Side-chain swaps in a nanobody against a streptococcal DUF4649 protein

The target was a DUF4649 domain-containing protein from Streptococcus: MLEITYLDAGKREQVVIFDTYNEFVRSEQACWHDIHDYFKALKVVYNGHDLNFQGPYGDIYQFLLKLALTQFEA

The starting nanobody, numbered sequentially along its chain, was: QVQLQESGGGLVQAGESLRLSCAASGGTSSVRSYGWFRQAPGKEREFVASISWNGGRRYAMDFVKGRFTISRDNSKNTLYLQMNSLKPEDTAVYYCAARDSSGIVSIPEYWAYWGQGTQVTVSS

In silico complex, binder last:
Amino acid sequence: MLEITYLDAGKREQVVIFDTYNEFVRSEQACWHDIHDYFKALKVVYNGHDLNFQGPYGDIYQFLLKLALTQFEA
Amino acid sequence: QVQLQESGGGLVQAGESLRLSCAASGGTSSVRSYGWFRQAPGKEREFVASISWNGGRRYAMDFVKGRFTISRDNSKNTLYLQMNSLKPEDTAVYYCAARDSSGIVSIPEYWAYWGQGTQVTVSS
Repeated sequence: MLEITYLDAGKREQVVIFDTYNEFVRSEQACWHDIHDYFKALKVVYNGHDLNFQGPYGDIYQFLLKLALTQFEA
Repeated sequence: QVQLQESGGGLVQAGESLRLSCAASGGTSSVRSYGWFRQAPGKEREFVASISWNGGRRYAMDFVKGRFTISRDNSKNTLYLQMNSLKPEDTAVYYCAARDSSGIVSIPEYWAYWGQGTQVTVSS
């Protein structure tokens, strides 16, 4: 479960929840534009773990790719 | 030509729970997302929560996170909003909505189909 808290254009906090990492990847690959890349992401939580990400929503995918590879290298 | 019918509204006391239902019919194969909005007297229609057509993505305003859960039963083509720990400020008409295009989920103008609304009243 991937949970992302972000600010929309009206500066209101919203939360999006993806059931799986693969659901997030599908949404990024489909380019659905439900959330603009320039919206500020305040928190990214994966399976209950805060990954300490803050920055543009559009940067999350690359961040998770790097983090996910590190976490699964064992 | 998507048609939406809400049910399950009513009068409850603060702290209680209520489950709203929305039956979808018609040309639903084009729907990208279903959602719930609410409108309190004298206020603009406000986004509450939405769910993608496949159920794999859910959006919610932070102020309802942990209290409200959106879900969908694919076999019955029915959308639900489970509302727990209700507060008087949750009093509003709740609208079911559907959209068939892209756009920011919290903006009502991107939603093409709307139900008639169901009243939820939370007394102290």

All structures were computed, and binding effects were predicted from those modelled interfaces rather than measured.

The first step was p.Arg32Tyr in CDR1, where the arginine had rested against target Trp32. Predicted affinity improved, and the variant became the parent sequence. The tyrosine kept that contact and hydrogen-bonded to target Asp34, so a ring tipped with a hydroxyl probably suited this partly aromatic, partly acidic patch.

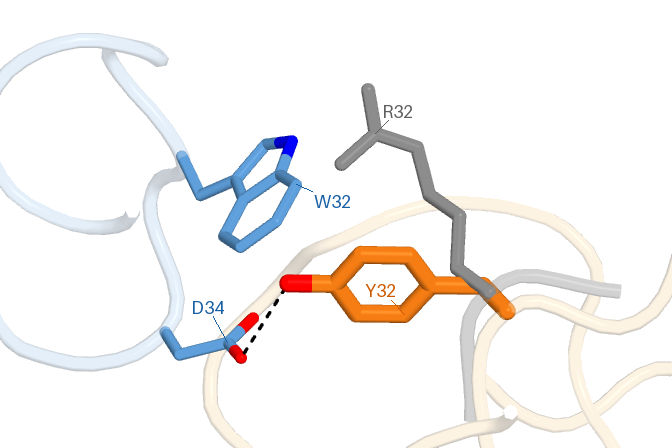
The p.Arg32Tyr swap, with the old side chain gray, the new one orange, and target Trp32 and Asp34 blue. Here and below, any dashes link polar atoms that lie close in one sampled model; the text goes by what most predictions agree on, which may be fewer bonds.

Next came p.Gly55Glu/p.Gly56His/p.Ser106Glu. In CDR2, Gly55 had grazed target Asp19 and Gly56 had paired with its backbone; CDR3 Ser106 had brushed target Asp8, Arg12 and Gln14. The computed verdict was a severely impaired binder. No reliable pose emerged to single out a cause.

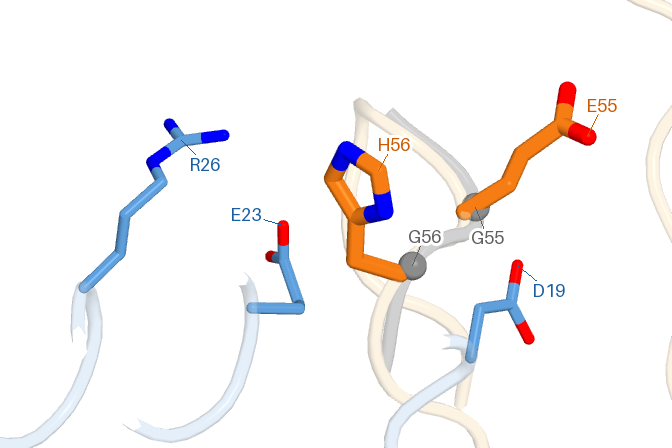
The p.Gly55Glu/p.Gly56His swaps overlaid on the parent pose, near target Asp19, Glu23 and Arg26.

Then p.Gly56His was tried alone, at that backbone link to target Asp19. Against the parent sequence, the predicted outcome was a large loss. The complex was again uncertain, but histidine by itself was evidently enough to upset this background.

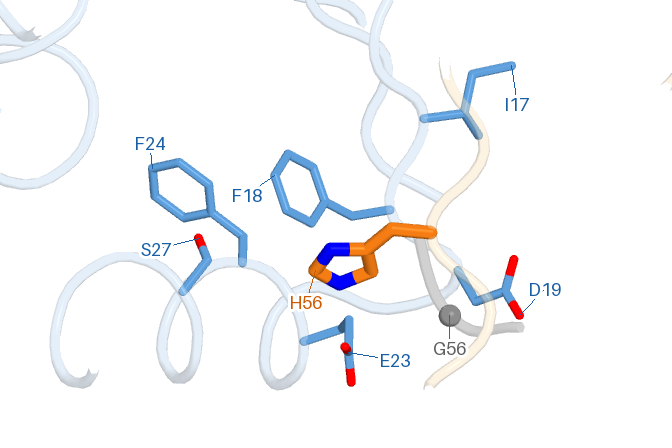
The p.Gly56His swap overlaid on the parent pose, near target Phe18, Asp19 and Glu23.

The pair p.Gly56His/p.Ser106Glu replaced the same glycine and the serine beside target Asp8, Arg12 and Gln14. Per the model, it probably lowered affinity sharply. With no dependable pose here either, the glutamate offered no apparent rescue.

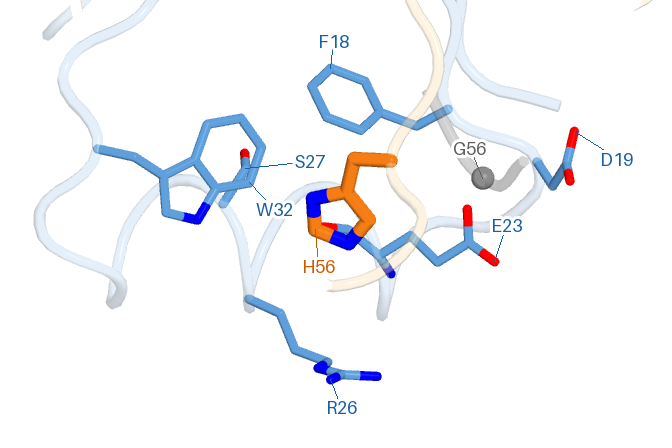
The p.Gly56His site with target Phe18, Asp19, Glu23 and Trp32.

With p.Gly55Leu, only the glycine skimming target Asp19 changed. Modelled recognition of the target was far poorer than in the parent sequence. The binder could not be placed with confidence; perhaps this turn needed glycine's small size or backbone freedom.

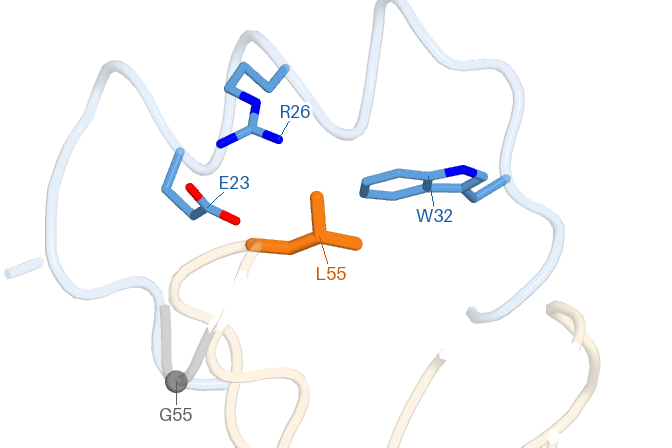
The p.Gly55Leu swap overlaid on the parent pose, near target Glu23, Arg26 and Trp32.

The CDR2 step p.Asn54Asp/p.Tyr59Ile replaced an asparagine hydrogen-bonded to target Glu23 and a tyrosine that lay against target Val16 and Ile35 while bonding to Asp34. Binding was expected to be much stronger, and both swaps were carried forward. Binder Ile59 kept the two hydrophobic contacts, whereas Asp54 put a like charge beside target Glu23. A compact aliphatic side chain may have fitted better, though this step did not separate the swaps.

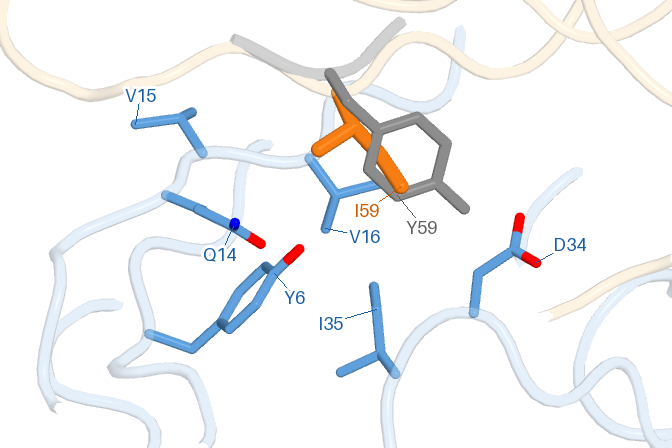
The p.Tyr59Ile swap with target Val16, Asp34 and Ile35.

In CDR3, p.Arg99Lys altered a salt-bridge partner of target Asp34. Predicted affinity was compromised, so arginine stayed. Lysine scarcely reached the aspartate, and binder Tyr32 lost its hydrogen bond to it, suggesting that arginine's reach and geometry mattered beyond its charge.

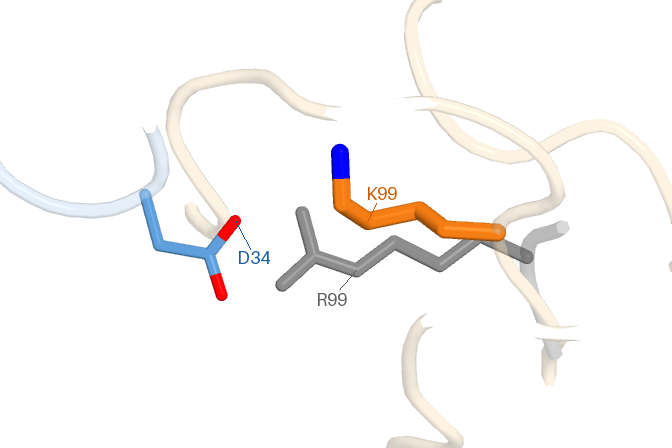
The p.Arg99Lys swap with target Asp34.

Then came p.Asp54Asn/p.Gly56His/p.Ser106Glu. Binder Asp54 had sat near target Glu23, Gly56 had paired with target Asp19, and Ser106 had by now bonded to target Arg12. The computed verdict was an improved binder, which became the parent sequence. Restoring Asn54 removed a likely repulsion. His56 kept the backbone link, added a hydrogen bond to target Asp19 and leaned on Glu23, while binder Glu106 bonded to target Gln14 despite the nearby charge of Asp8. This variant differed from the earlier p.Gly56His/p.Ser106Glu design only in having Ile59 for tyrosine, so tolerance of that pair apparently depended on position 59.

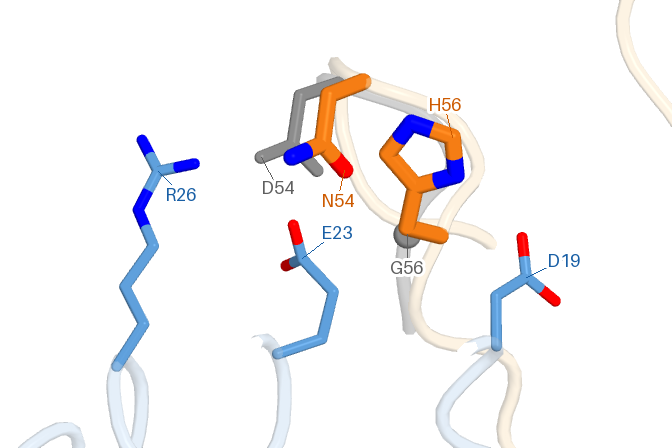
The p.Asp54Asn/p.Gly56His swaps with target Asp19, Glu23 and Arg26.

The step p.Ser102Asp/p.Gly103Arg/p.Ile104Arg rewrote a CDR3 stretch whose serine touched target Trp32, whose glycine backbone bonded to Asp34, and whose isoleucine covered His36 and Phe39. The predicted outcome was a heavy loss against the parent sequence. Binder Asp102 made hydrogen bonds to target His33 and Asp34, but both arginines made only glancing contact, and binder Tyr32 let go of Asp34. The new bonds presumably could not repay the lost interactions.

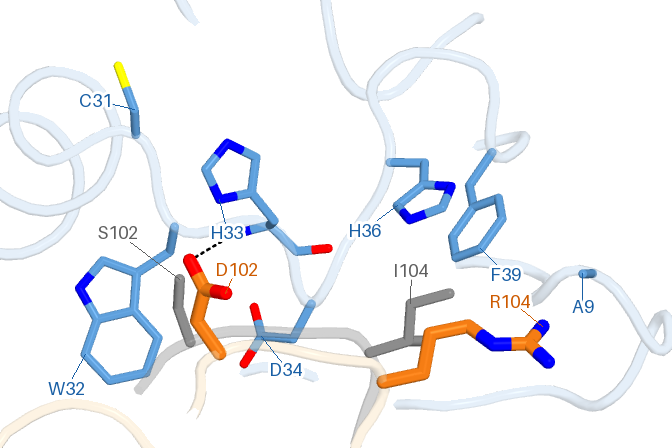
The p.Ser102Asp/p.Ile104Arg swaps with target His33, Asp34, His36 and Phe39.

In CDR2, p.Arg57Ser replaced an arginine that lay across target Phe18 and Trp32 and formed a salt bridge with Asp34. Per the model, this probably cut affinity steeply. Serine retained only the Phe18 contact, seemingly lacking the length and charge for the others.

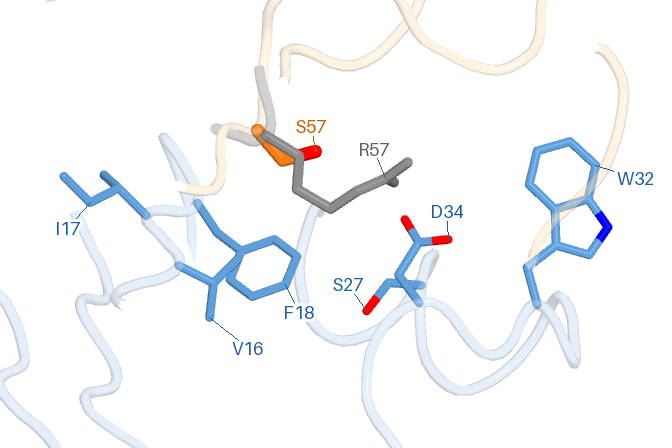
The p.Arg57Ser swap with target Phe18, Trp32 and Asp34.

With p.His56Gly/p.Arg57Ile/p.Glu106Asn, that arginine changed along with the histidine on target Asp19 and Glu23 and the glutamate on target Asp8 and Gln14. Modelled recognition fell far below the parent sequence's. Binder Ile57 still reached both aromatics and Asn106 bonded to target Asp8, but Gly56 kept only its backbone link. Target Asp34 lost both binder Arg57 and Tyr32 as partners, which plausibly contributed.

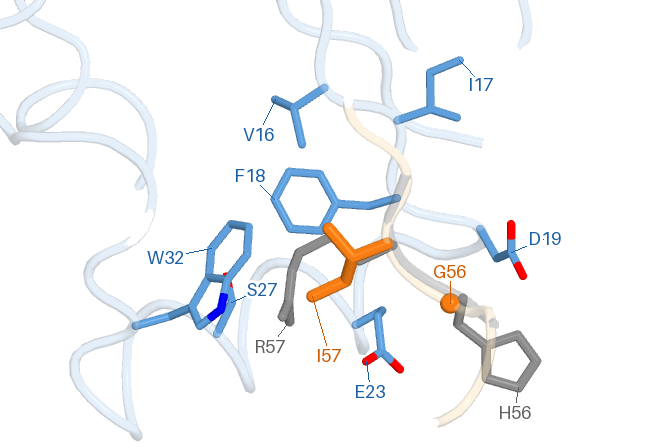
The p.His56Gly/p.Arg57Ile swaps with target Phe18, Asp19, Glu23 and Trp32.

The pair p.Tyr32Arg/p.Arg57Ile changed two residues that each engaged target Trp32 and Asp34. Binding was expected to be much weaker than the parent sequence's. No trustworthy pose was available, so disruption of that shared patch remained a guess.

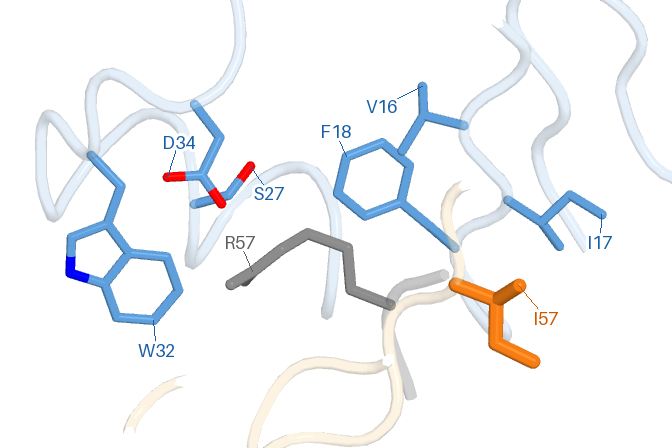
The p.Arg57Ile swap overlaid on the parent pose, near target Phe18, Trp32 and Asp34.

Next, p.Arg57Gly removed the side chain spanning target Phe18, Trp32 and Asp34. Predicted affinity was badly compromised. Glycine hardly met the target, and neighbouring His56 lost its hydrogen bonds to target Asp19, suggesting that the loop had also loosened.

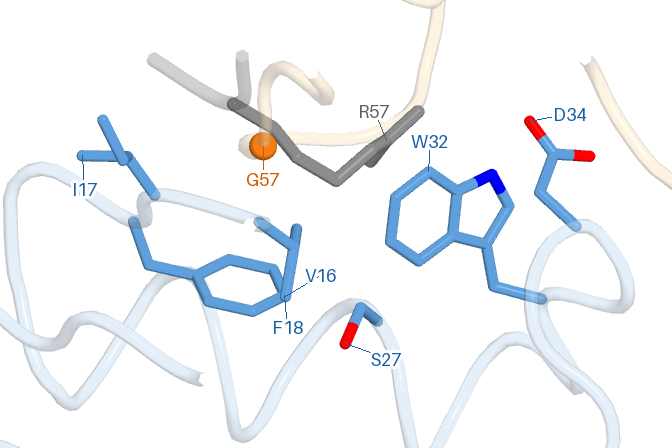
The p.Arg57Gly swap with target Ile17, Phe18, Trp32 and Asp34.

The CDR2 swap p.Trp53Gln replaced a tryptophan in marginal contact with target Arg26. The computed verdict was a roughly equivalent binder, and the parent sequence stood. Glutamine found no lasting partner, consistent with a peripheral position.

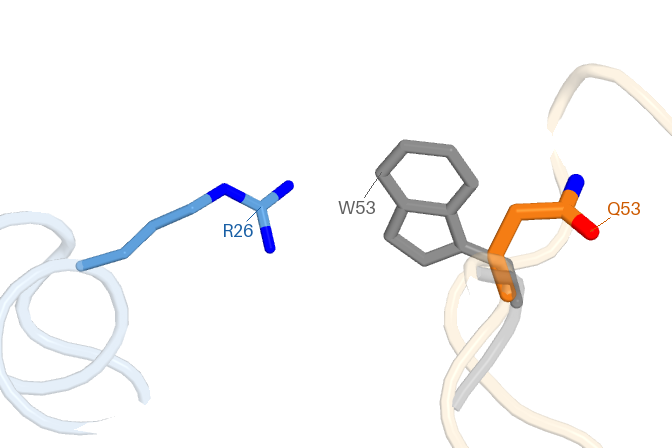
The p.Trp53Gln swap with target Arg26.

In p.Ile59Tyr/p.Glu106Asn, the outgoing isoleucine had nestled against target Gln14, Val16 and Ile35, and the glutamate against Asp8 and Gln14. The predicted outcome was a large loss relative to the parent sequence. The pose was too uncertain to interpret, as in every other variant combining binder His56 with Tyr59.

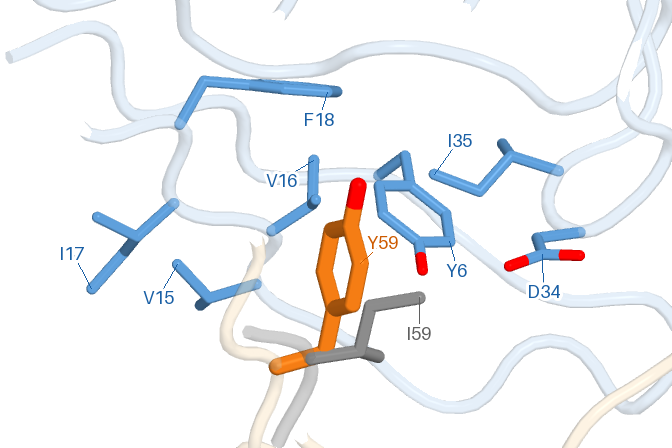
The p.Ile59Tyr swap overlaid on the parent pose, near target Val16, Asp34 and Ile35.

The step p.Asn54Pro/p.Gly103Arg changed an asparagine at the fringe of target Glu23 and Arg26 and the glycine whose backbone bonded to Asp34. Per the model, affinity probably dropped a long way. Proline made no steady contact, and the arginine lost the glycine's hydrogen bond. Either swap could have distorted its loop.

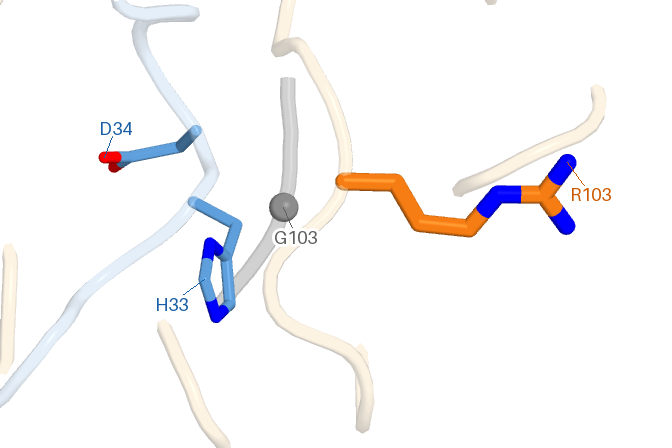
The p.Gly103Arg swap with target His33 and Asp34.

Then p.Ile59Gln replaced the isoleucine seated on target Gln14, Val16 and Ile35. Modelled recognition was poorer than in the parent sequence. Glutamine hydrogen-bonded to target Tyr6 and Gln14 and kept Val16 but gave up Ile35, suggesting that hydrophobic fit was worth more here than added polar bonds.

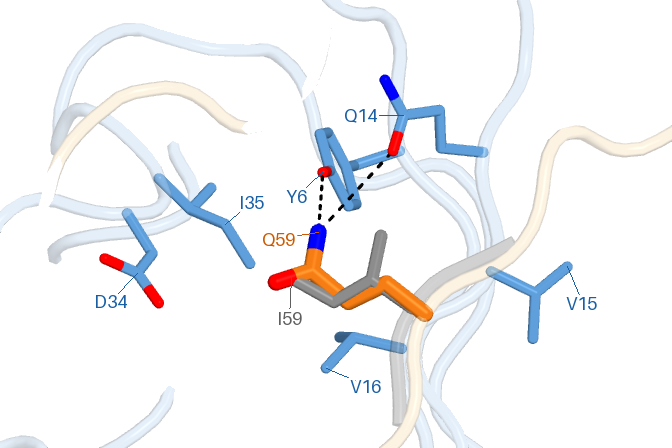
The p.Ile59Gln swap with target Tyr6, Gln14, Val16 and Ile35.

The best design overall was p.Arg32Tyr/p.Gly56His/p.Tyr59Ile/p.Ser106Glu, predicted to bind far better than the start through a confidently modelled interface: QVQLQESGGGLVQAGESLRLSCAASGGTSSVYSYGWFRQAPGKEREFVASISWNGHRRIAMDFVKGRFTISRDNSKNTLYLQMNSLKPEDTAVYYCAARDSSGIVEIPEYWAYWGQGTQVTVSS

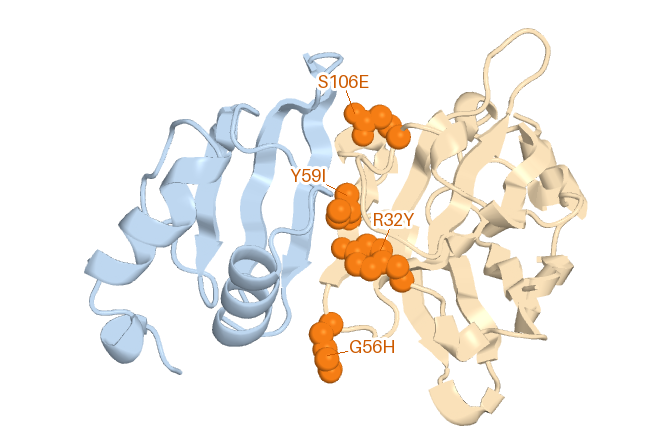
The final complex, with the target pale blue, the binder pale orange and the changed side chains as orange spheres.

Taken together, the predictions favored a binder that ran along the target's strand, pairing the backbones of His56, Arg58, Ala60 and Asp62 with target Asp19, Ile17, Val15 and Glu13. Salt bridges from binder Glu46, Arg58 and Lys65 to target Arg12, Asp19 and Glu3 accompanied this pairing, though those residues were never varied. Around target Trp32 and Asp34, the preferred binder residues were a hydrogen-bonding aromatic at 32 and long, positive arginines at 57 and 99. Position 59 did best with a compact hydrophobe against target Val16 and Ile35, and His56 and Glu106 were favored only alongside that isoleucine, in a step that also restored Asn54.

The models argued against shortening binder Arg57 or Arg99, putting glutamine at 59, combining Tyr59 with His56, or adding bulk at Gly55. Less directly, since those swaps came in groups, they favored keeping Gly103 and hydrophobic Ile104 over placing arginines there.